A binder for this site has to satisfy two kinds of chemistry at once. The target, a YwqK family antitoxin from Verrucomicrobiales, presents strands on which lysines and a glutamate lie among aromatic side chains, so charges need partners while rings need cover. The binder is a helical miniprotein of 75 residues.

Target: MKSNLHLLIALIFLIGCEKNQPAKLSLPLGSVHYNTLSLRSDKLWYKKDSNEPFSGDFFEMSGNAKWSEGTVDNGKMTKWVKYHLNGNRKSKQVWKNGNLAGVQTKWHSNGKKFIELNYKDGEELSASYWNKKGKTVNDIEDARK

Starting binder: MTREEKEEALFKKAKKKLGISRKVHDKLLKKSEDALAYYEYSLENIKNGVDLENTKIKFVNDFKEFLEDEGVEED

Backbone model:
Amino acid sequence: MKSNLHLLIALIFLIGCEKNQPAKLSLPLGSVHYNTLSLRSDKLWYKKDSNEPFSGDFFEMSGNAKWSEGTVDNGKMTKWVKYHLNGNRKSKQVWKNGNLAGVQTKWHSNGKKFIELNYKDGEELSASYWNKKGKTVNDIEDARK
Amino acid sequence: MTREEKEEALFKKAKKKLGISRKVHDKLLKKSEDALAYYEYSLENIKNGVDLENTKIKFVNDFKEFLEDEGVEED
Repeated sequence: MKSNLHLLIALIFLIGCEKNQPAKLSLPLGSVHYNTLSLRSDKLWYKKDSNEPFSGDFFEMSGNAKWSEGTVDNGKMTKWVKYHLNGNRKSKQVWKNGNLAGVQTKWHSNGKKFIELNYKDGEELSASYWNKKGKTVNDIEDARK
Repeated sequence: MTREEKEEALFKKAKKKLGISRKVHDKLLKKSEDALAYYEYSLENIKNGVDLENTKIKFVNDFKEFLEDEGVEED
């Protein structure tokens, strides 16, 4: 049965396609700056002038370069992408219902994968590591090389 | 101004505003231009009126992750 797996792969691929754009060109319409948001004592994100938990996209800038961007759903972070100075992705974190879920990825500044962690319900199931030449290695120390 | 002079000036501001030690900074210079980016990002937020204490907290959290990724131990 052709399944939701093809749809999930296509969605992940579309997210990965953002990797090929200059960071400053990809800011979504209606995205808010991170500094307009605050994490309150109930552990939810709000716009500073609102009594309702925030839902939407956010971004951070360092000068003219994108520093990070992410998505919040009813005050809970669901995605946070951070960038190296050169505009390549540095990390991508994903949550479901406030727990780390799915694939957490870090990249070297050259765009090759560094670390990939697979999570389910907040628990790490597996880890993969790559060095700066793109070779699979066994731990983070070898991956830094 | 040379690259080294700009980097030294940036570190001195980061030391004063963010509390970074020269010992940690010197370990990072061989590893990453990204270290300077963290200083610049945080100092820019302070310049633009972002609360100093919140900026320090965010810097500490982000910088600890960066140090771990680079394999740099804090002494």

All structures and changes in binding here come from calculation, not experiment. Target residues are always labelled as such; all others belong to the binder.

At the start, Y38 and Y41 of helix 3 rest against target W67. Helix 4 supplies salt bridges: K58 to target E60, D62 to target K82, and both E65 and D69 to target K106.

## Variant 1: D34->S/Y38->V

The predicted effect of D34->S/Y38->V, both in helix 3, is negative. Neither residue at 34 holds a steady contact. Y38 lies against target W67 and hydrogen-bonds to target K90, whereas valine reaches only target L85. Losing the ring and hydroxyl is a plausible cause, though the two mutations are not separated.

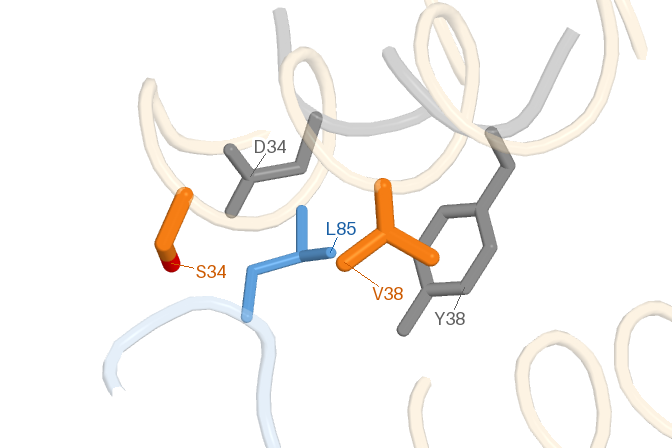
D34->S/Y38->V near target L85, with old side chains gray, new ones orange and target residues blue. Each close-up shows one of several predicted models, with close polar atoms joined by dashes; a bond that most other predictions lack is treated as absent in the text.

## Variant 2: D62->Q

D62->Q is strongly disfavored by the calculation. It removes the charge that pairs helix 4 with target K82, and no reliable binding pose emerges. The starting design seems to depend on that salt bridge.

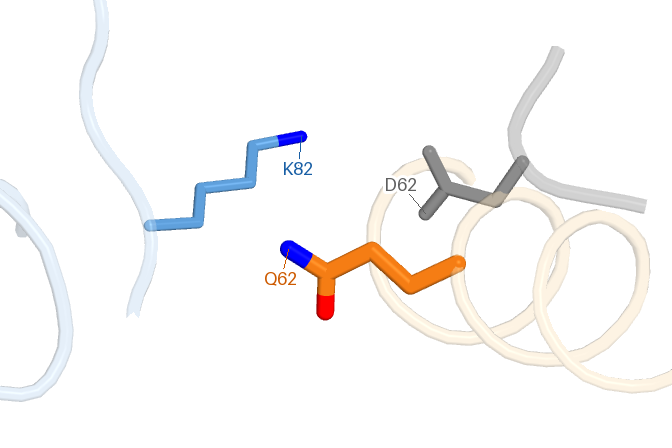
D62->Q beside target K82.

## Variant 3: D34->Q

D34->Q comes out far behind in the prediction. The variant cannot be placed with confidence, yet D34 has no persistent partner in the starting design, so the contacts do not explain the loss.

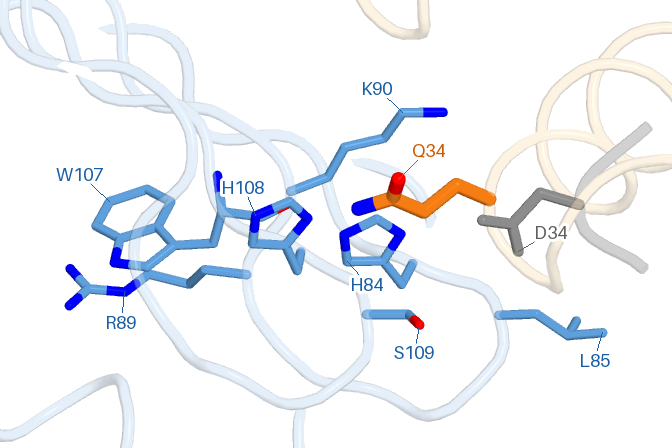
D34->Q overlaid on the earlier pose, near target H84, L85 and S109.

## Variant 4: I57->E

I57->E, in helix 4, is predicted to be beneficial and gives a new running best. Neither side chain steadily touches the target. Extra negative charge may suit the lysine-rich site from a distance, but no direct contact accounts for the gain.

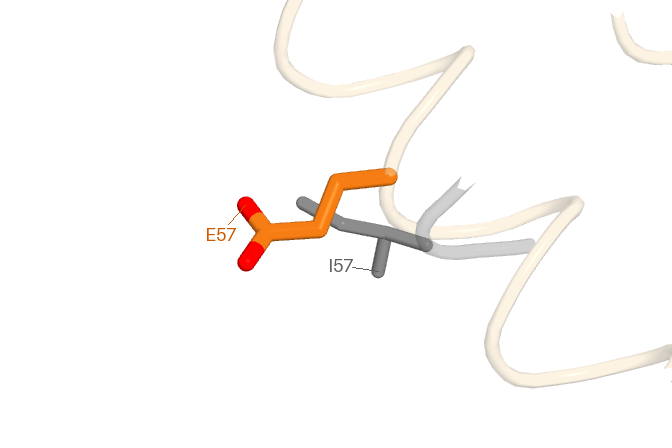
I57->E, with no target residue close enough to draw.

## Variant 5: E33->P/D62->Q

E33->P/D62->Q is predicted to weaken binding greatly. In a different pose, position 33 loses its salt bridge to target K19. Position 62 gives up target K82 and instead lies against target W67, H84, L85 and K90. Proline may distort helix 3, but either mutation could be responsible.

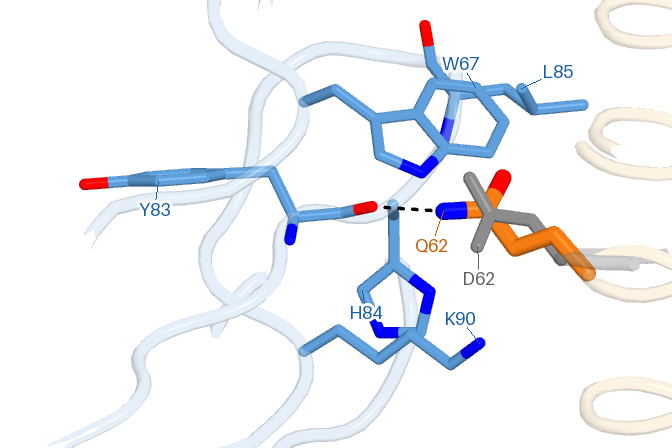
D62->Q among target W67, Y83, H84, L85 and K90.

## Variant 6: E65->K

The calculation strongly disfavors E65->K. From helix 4, E65 bridges target K82 and K106. A lysine here would probably repel both, which fits the absence of a dependable pose.

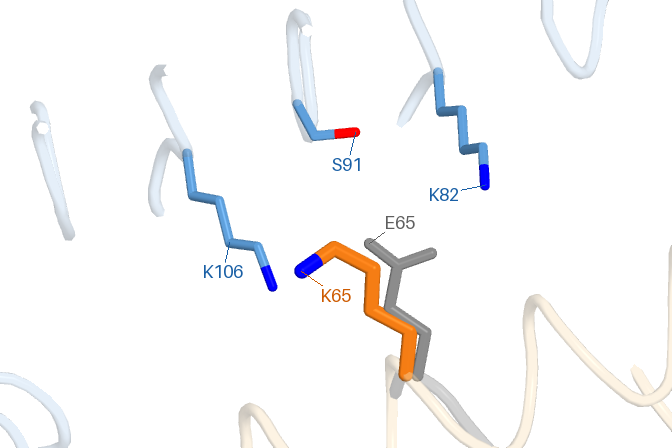
E65->K overlaid on the earlier pose, beside target K82, S91 and K106.

## Variant 7: D69->Y

D69->Y comes out ahead in the prediction and joins E57 in the running best. The aspartate pairs with target K106 and touches target F114. Tyrosine loses the salt bridge but lies against target H84, K90, W107 and F114, and hydrogen-bonds to the backbone of target K90 and W107. The pose shifts, bringing D34 to target H84 and L85. The broader contact appears to repay the lost charge in this setting.

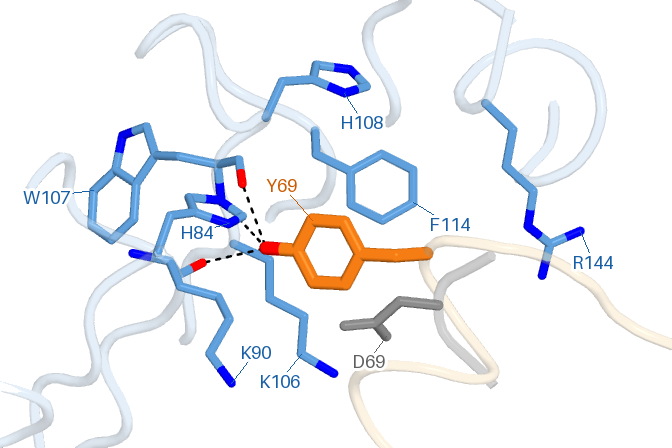
D69->Y among target H84, K90, K106, W107 and F114.

## Variant 8: K58->E/Y69->F/E73->Y

K58->E/Y69->F/E73->Y is predicted to be highly deleterious, and no convincing pose is found. Reversing the charge at 58 would set an acid against target E60, and phenylalanine lacks the hydrogen-bonding hydroxyl of Y69. Loop residue E73 has no steady contact to lose. The blame cannot be assigned to one mutation.

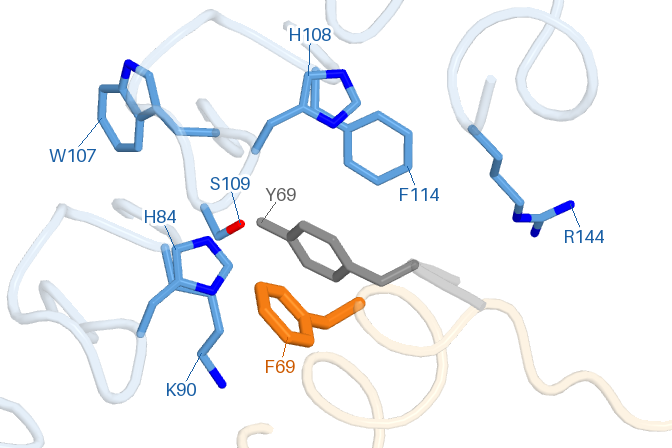
Y69->F overlaid on the earlier pose, near target K90, W107 and F114.

## Variant 9: Y69->E

For Y69->E, the predicted effect is negative. Glutamate forms salt bridges with target K90 and K106 and still touches target F114, but leaves target H84 and W107. As the pose shifts, D34 also loses target H84 and L85. Here the new charge pairs apparently fall short of replacing the tyrosine's contacts.

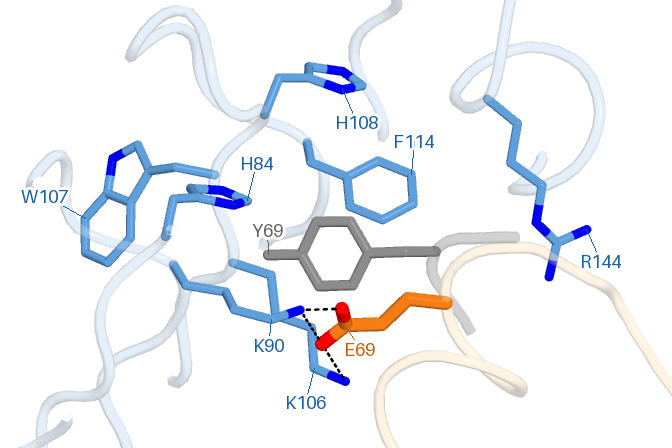
Y69->E beside target H84, K90, K106, W107 and F114.

## Variant 10: D62->Q

Made alongside E57 and Y69, D62->Q falls far behind in the prediction. The salt bridge to target K82 disappears, and in a shifted pose the glutamine turns to target S62 and W67. These contacts seem a poor substitute for holding the lysine.

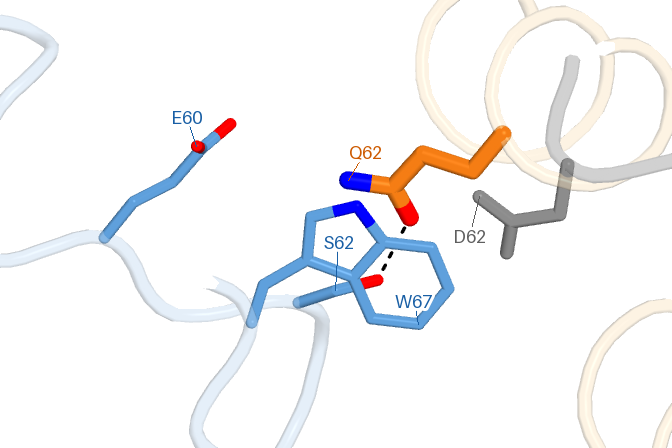
D62->Q near target E60, S62 and W67.

## Variant 11: E33->H/E65->V/Y69->G

E33->H/E65->V/Y69->G has a large negative predicted effect, leaving the binder without a credible placement. E33 only grazes target L85, but E65 now pairs with target K90 and hydrogen-bonds to target S91. Valine can do neither, and glycine removes the whole ring at 69. Stripping both helix 4 positions is a likely cause, although none of the three mutations is isolated.

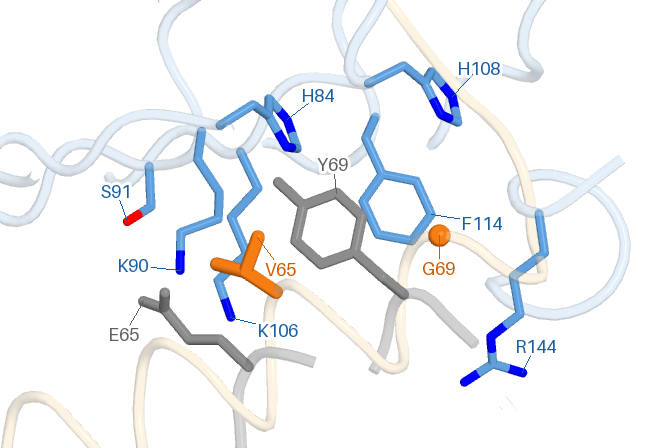
E65->V/Y69->G overlaid on the earlier pose, near target K90, S91, K106 and F114.

## Variant 12: Y38->R

Y38->R is predicted to weaken binding sharply. Arginine still rests on target W67 and bonds to the backbone of target Y83, but it loses the bond to the backbone of target W67 and brings positive charge near target K90. Y41 also loses its hydrogen bond to target E60. Together with the valine variant, this suggests that position 38 prefers an uncharged aromatic side chain.

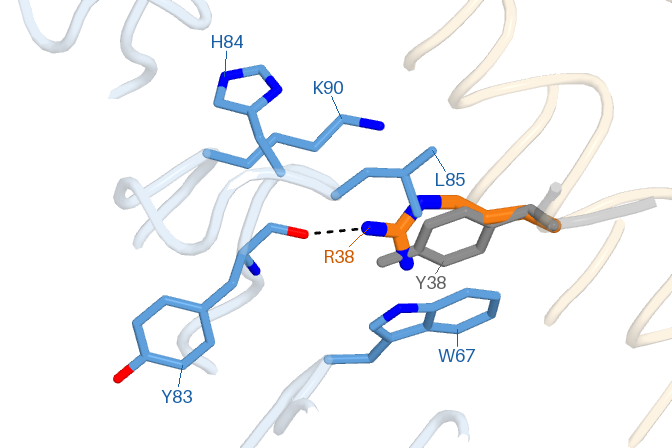
Y38->R beside target W67, Y83 and K90.

## Variant 13: K6->M/L67->G

K6->M/L67->G is favored by the calculation, and both mutations enter the running best. Position 6, in helix 1, has no stable target contact, and position 67, in helix 4, merely brushes target R144 before and after. Y38 trades its bonds to the target backbone for one to target E60. Any benefit seems indirect, and the contacts leave it unexplained.

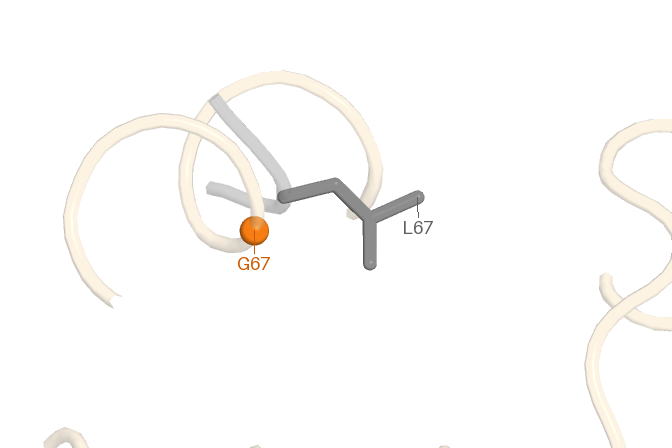
L67->G, with no target residue near enough to show.

## Variant 14: E4->K/A9->R/V50->E

The prediction puts E4->K/A9->R/V50->E behind the running best. The two helix 1 positions have no lasting target contact, and loop position 50 touches target N35 with either side chain. The more positive net charge might suit the target lysines poorly, but the contacts offer no clear reason.

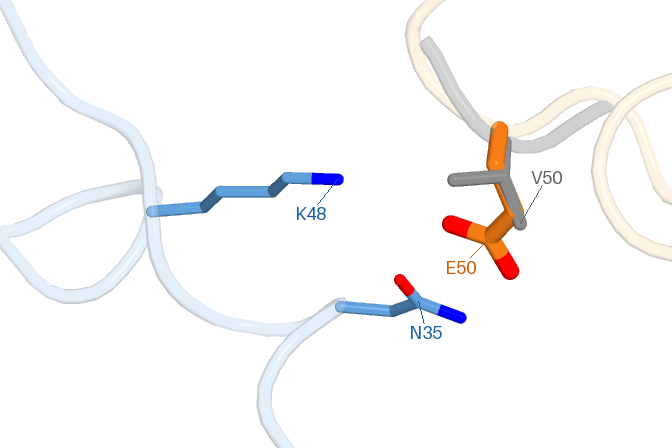
V50->E near target N35 and K48.

## Variant 15: E33->P

On its own, E33->P is predicted to be severely deleterious. Position 33 loses only a glancing contact with target L85, yet the binder adopts a different pose. Proline lacks the backbone NH that a helix uses for hydrogen bonding, so it probably disturbs helix 3, which carries Y38 and Y41.

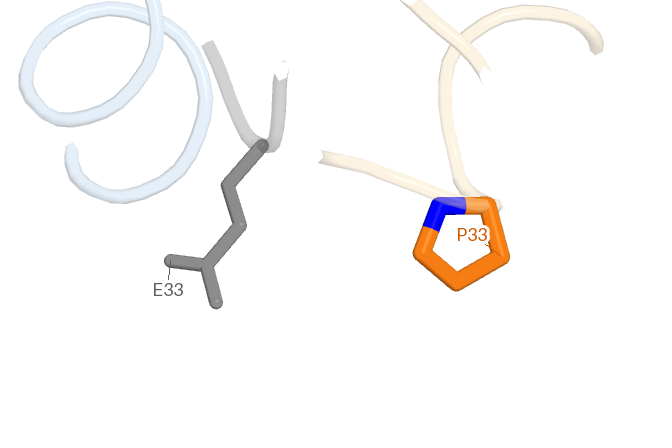
E33->P, with no target residue within drawing range.

## Variant 16: D62->Q/G67->L/Y69->D

D62->Q/G67->L/Y69->D is predicted to strengthen binding and becomes the running best. Q62 keeps hold of target K82 through a hydrogen bond and no longer places a negative charge near target E60. The restored D69 bridges target K90 and K106 and touches target F114. L67 has no steady contact, though leucine generally supports a helix better than glycine.

The pose shifts: K58 gives up its salt bridge to target E60 and bonds to the backbone of target Y34 and L37, while N54 also reaches the backbone of target L37. Glutamine may be acceptable here because it retains target K82, which no earlier Q62 variant is seen to do. The gain, however, belongs to the three mutations together.

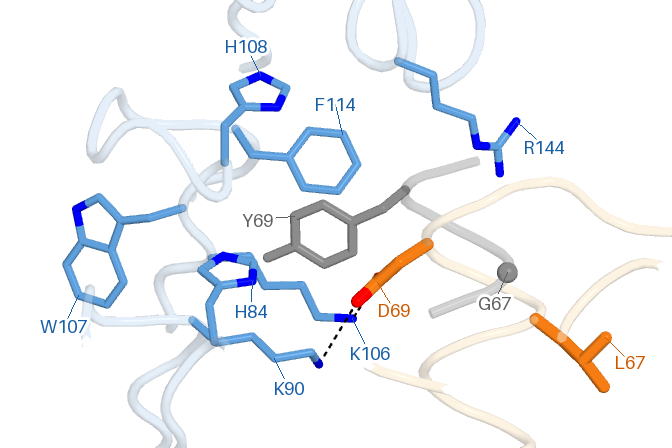
G67->L/Y69->D with target K90, K106, F114 and R144.

## The overall best design

Variant 16 is the overall best, far ahead of the start in the prediction and with a confidently modelled interface. Its net mutations are K6->M/I57->E/D62->Q.

Final binder: MTREEMEEALFKKAKKKLGISRKVHDKLLKKSEDALAYYEYSLENIKNGVDLENTKEKFVNQFKEFLEDEGVEED

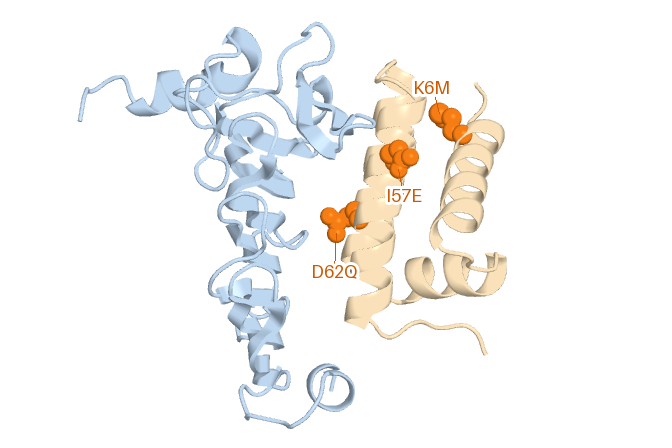
The final complex, with the target pale blue, the binder pale orange and side chains that differ from the start as orange spheres.

## What this target wants

On helix 3, the predictions favor tyrosines at 38 and 41, which cover target W67 and hydrogen-bond to target E60, and an aspartate at 34 beside target H84. On helix 4, they favor lysine at 58 against target Y34, glutamate at 57, and partners for the target lysines at 62, 65 and 69.

Position 65 does best as an acid, while 62 and 69 appear to depend on their context. Position 62 should reach target K82, with aspartate or, in the final combination only, glutamine. Position 69 can use tyrosine for broad packing or aspartate for salt bridges, as the best design does.

The predictions disfavor proline at 33, positive charge at 38 or 65, and combinations that remove several of these interface side chains at once.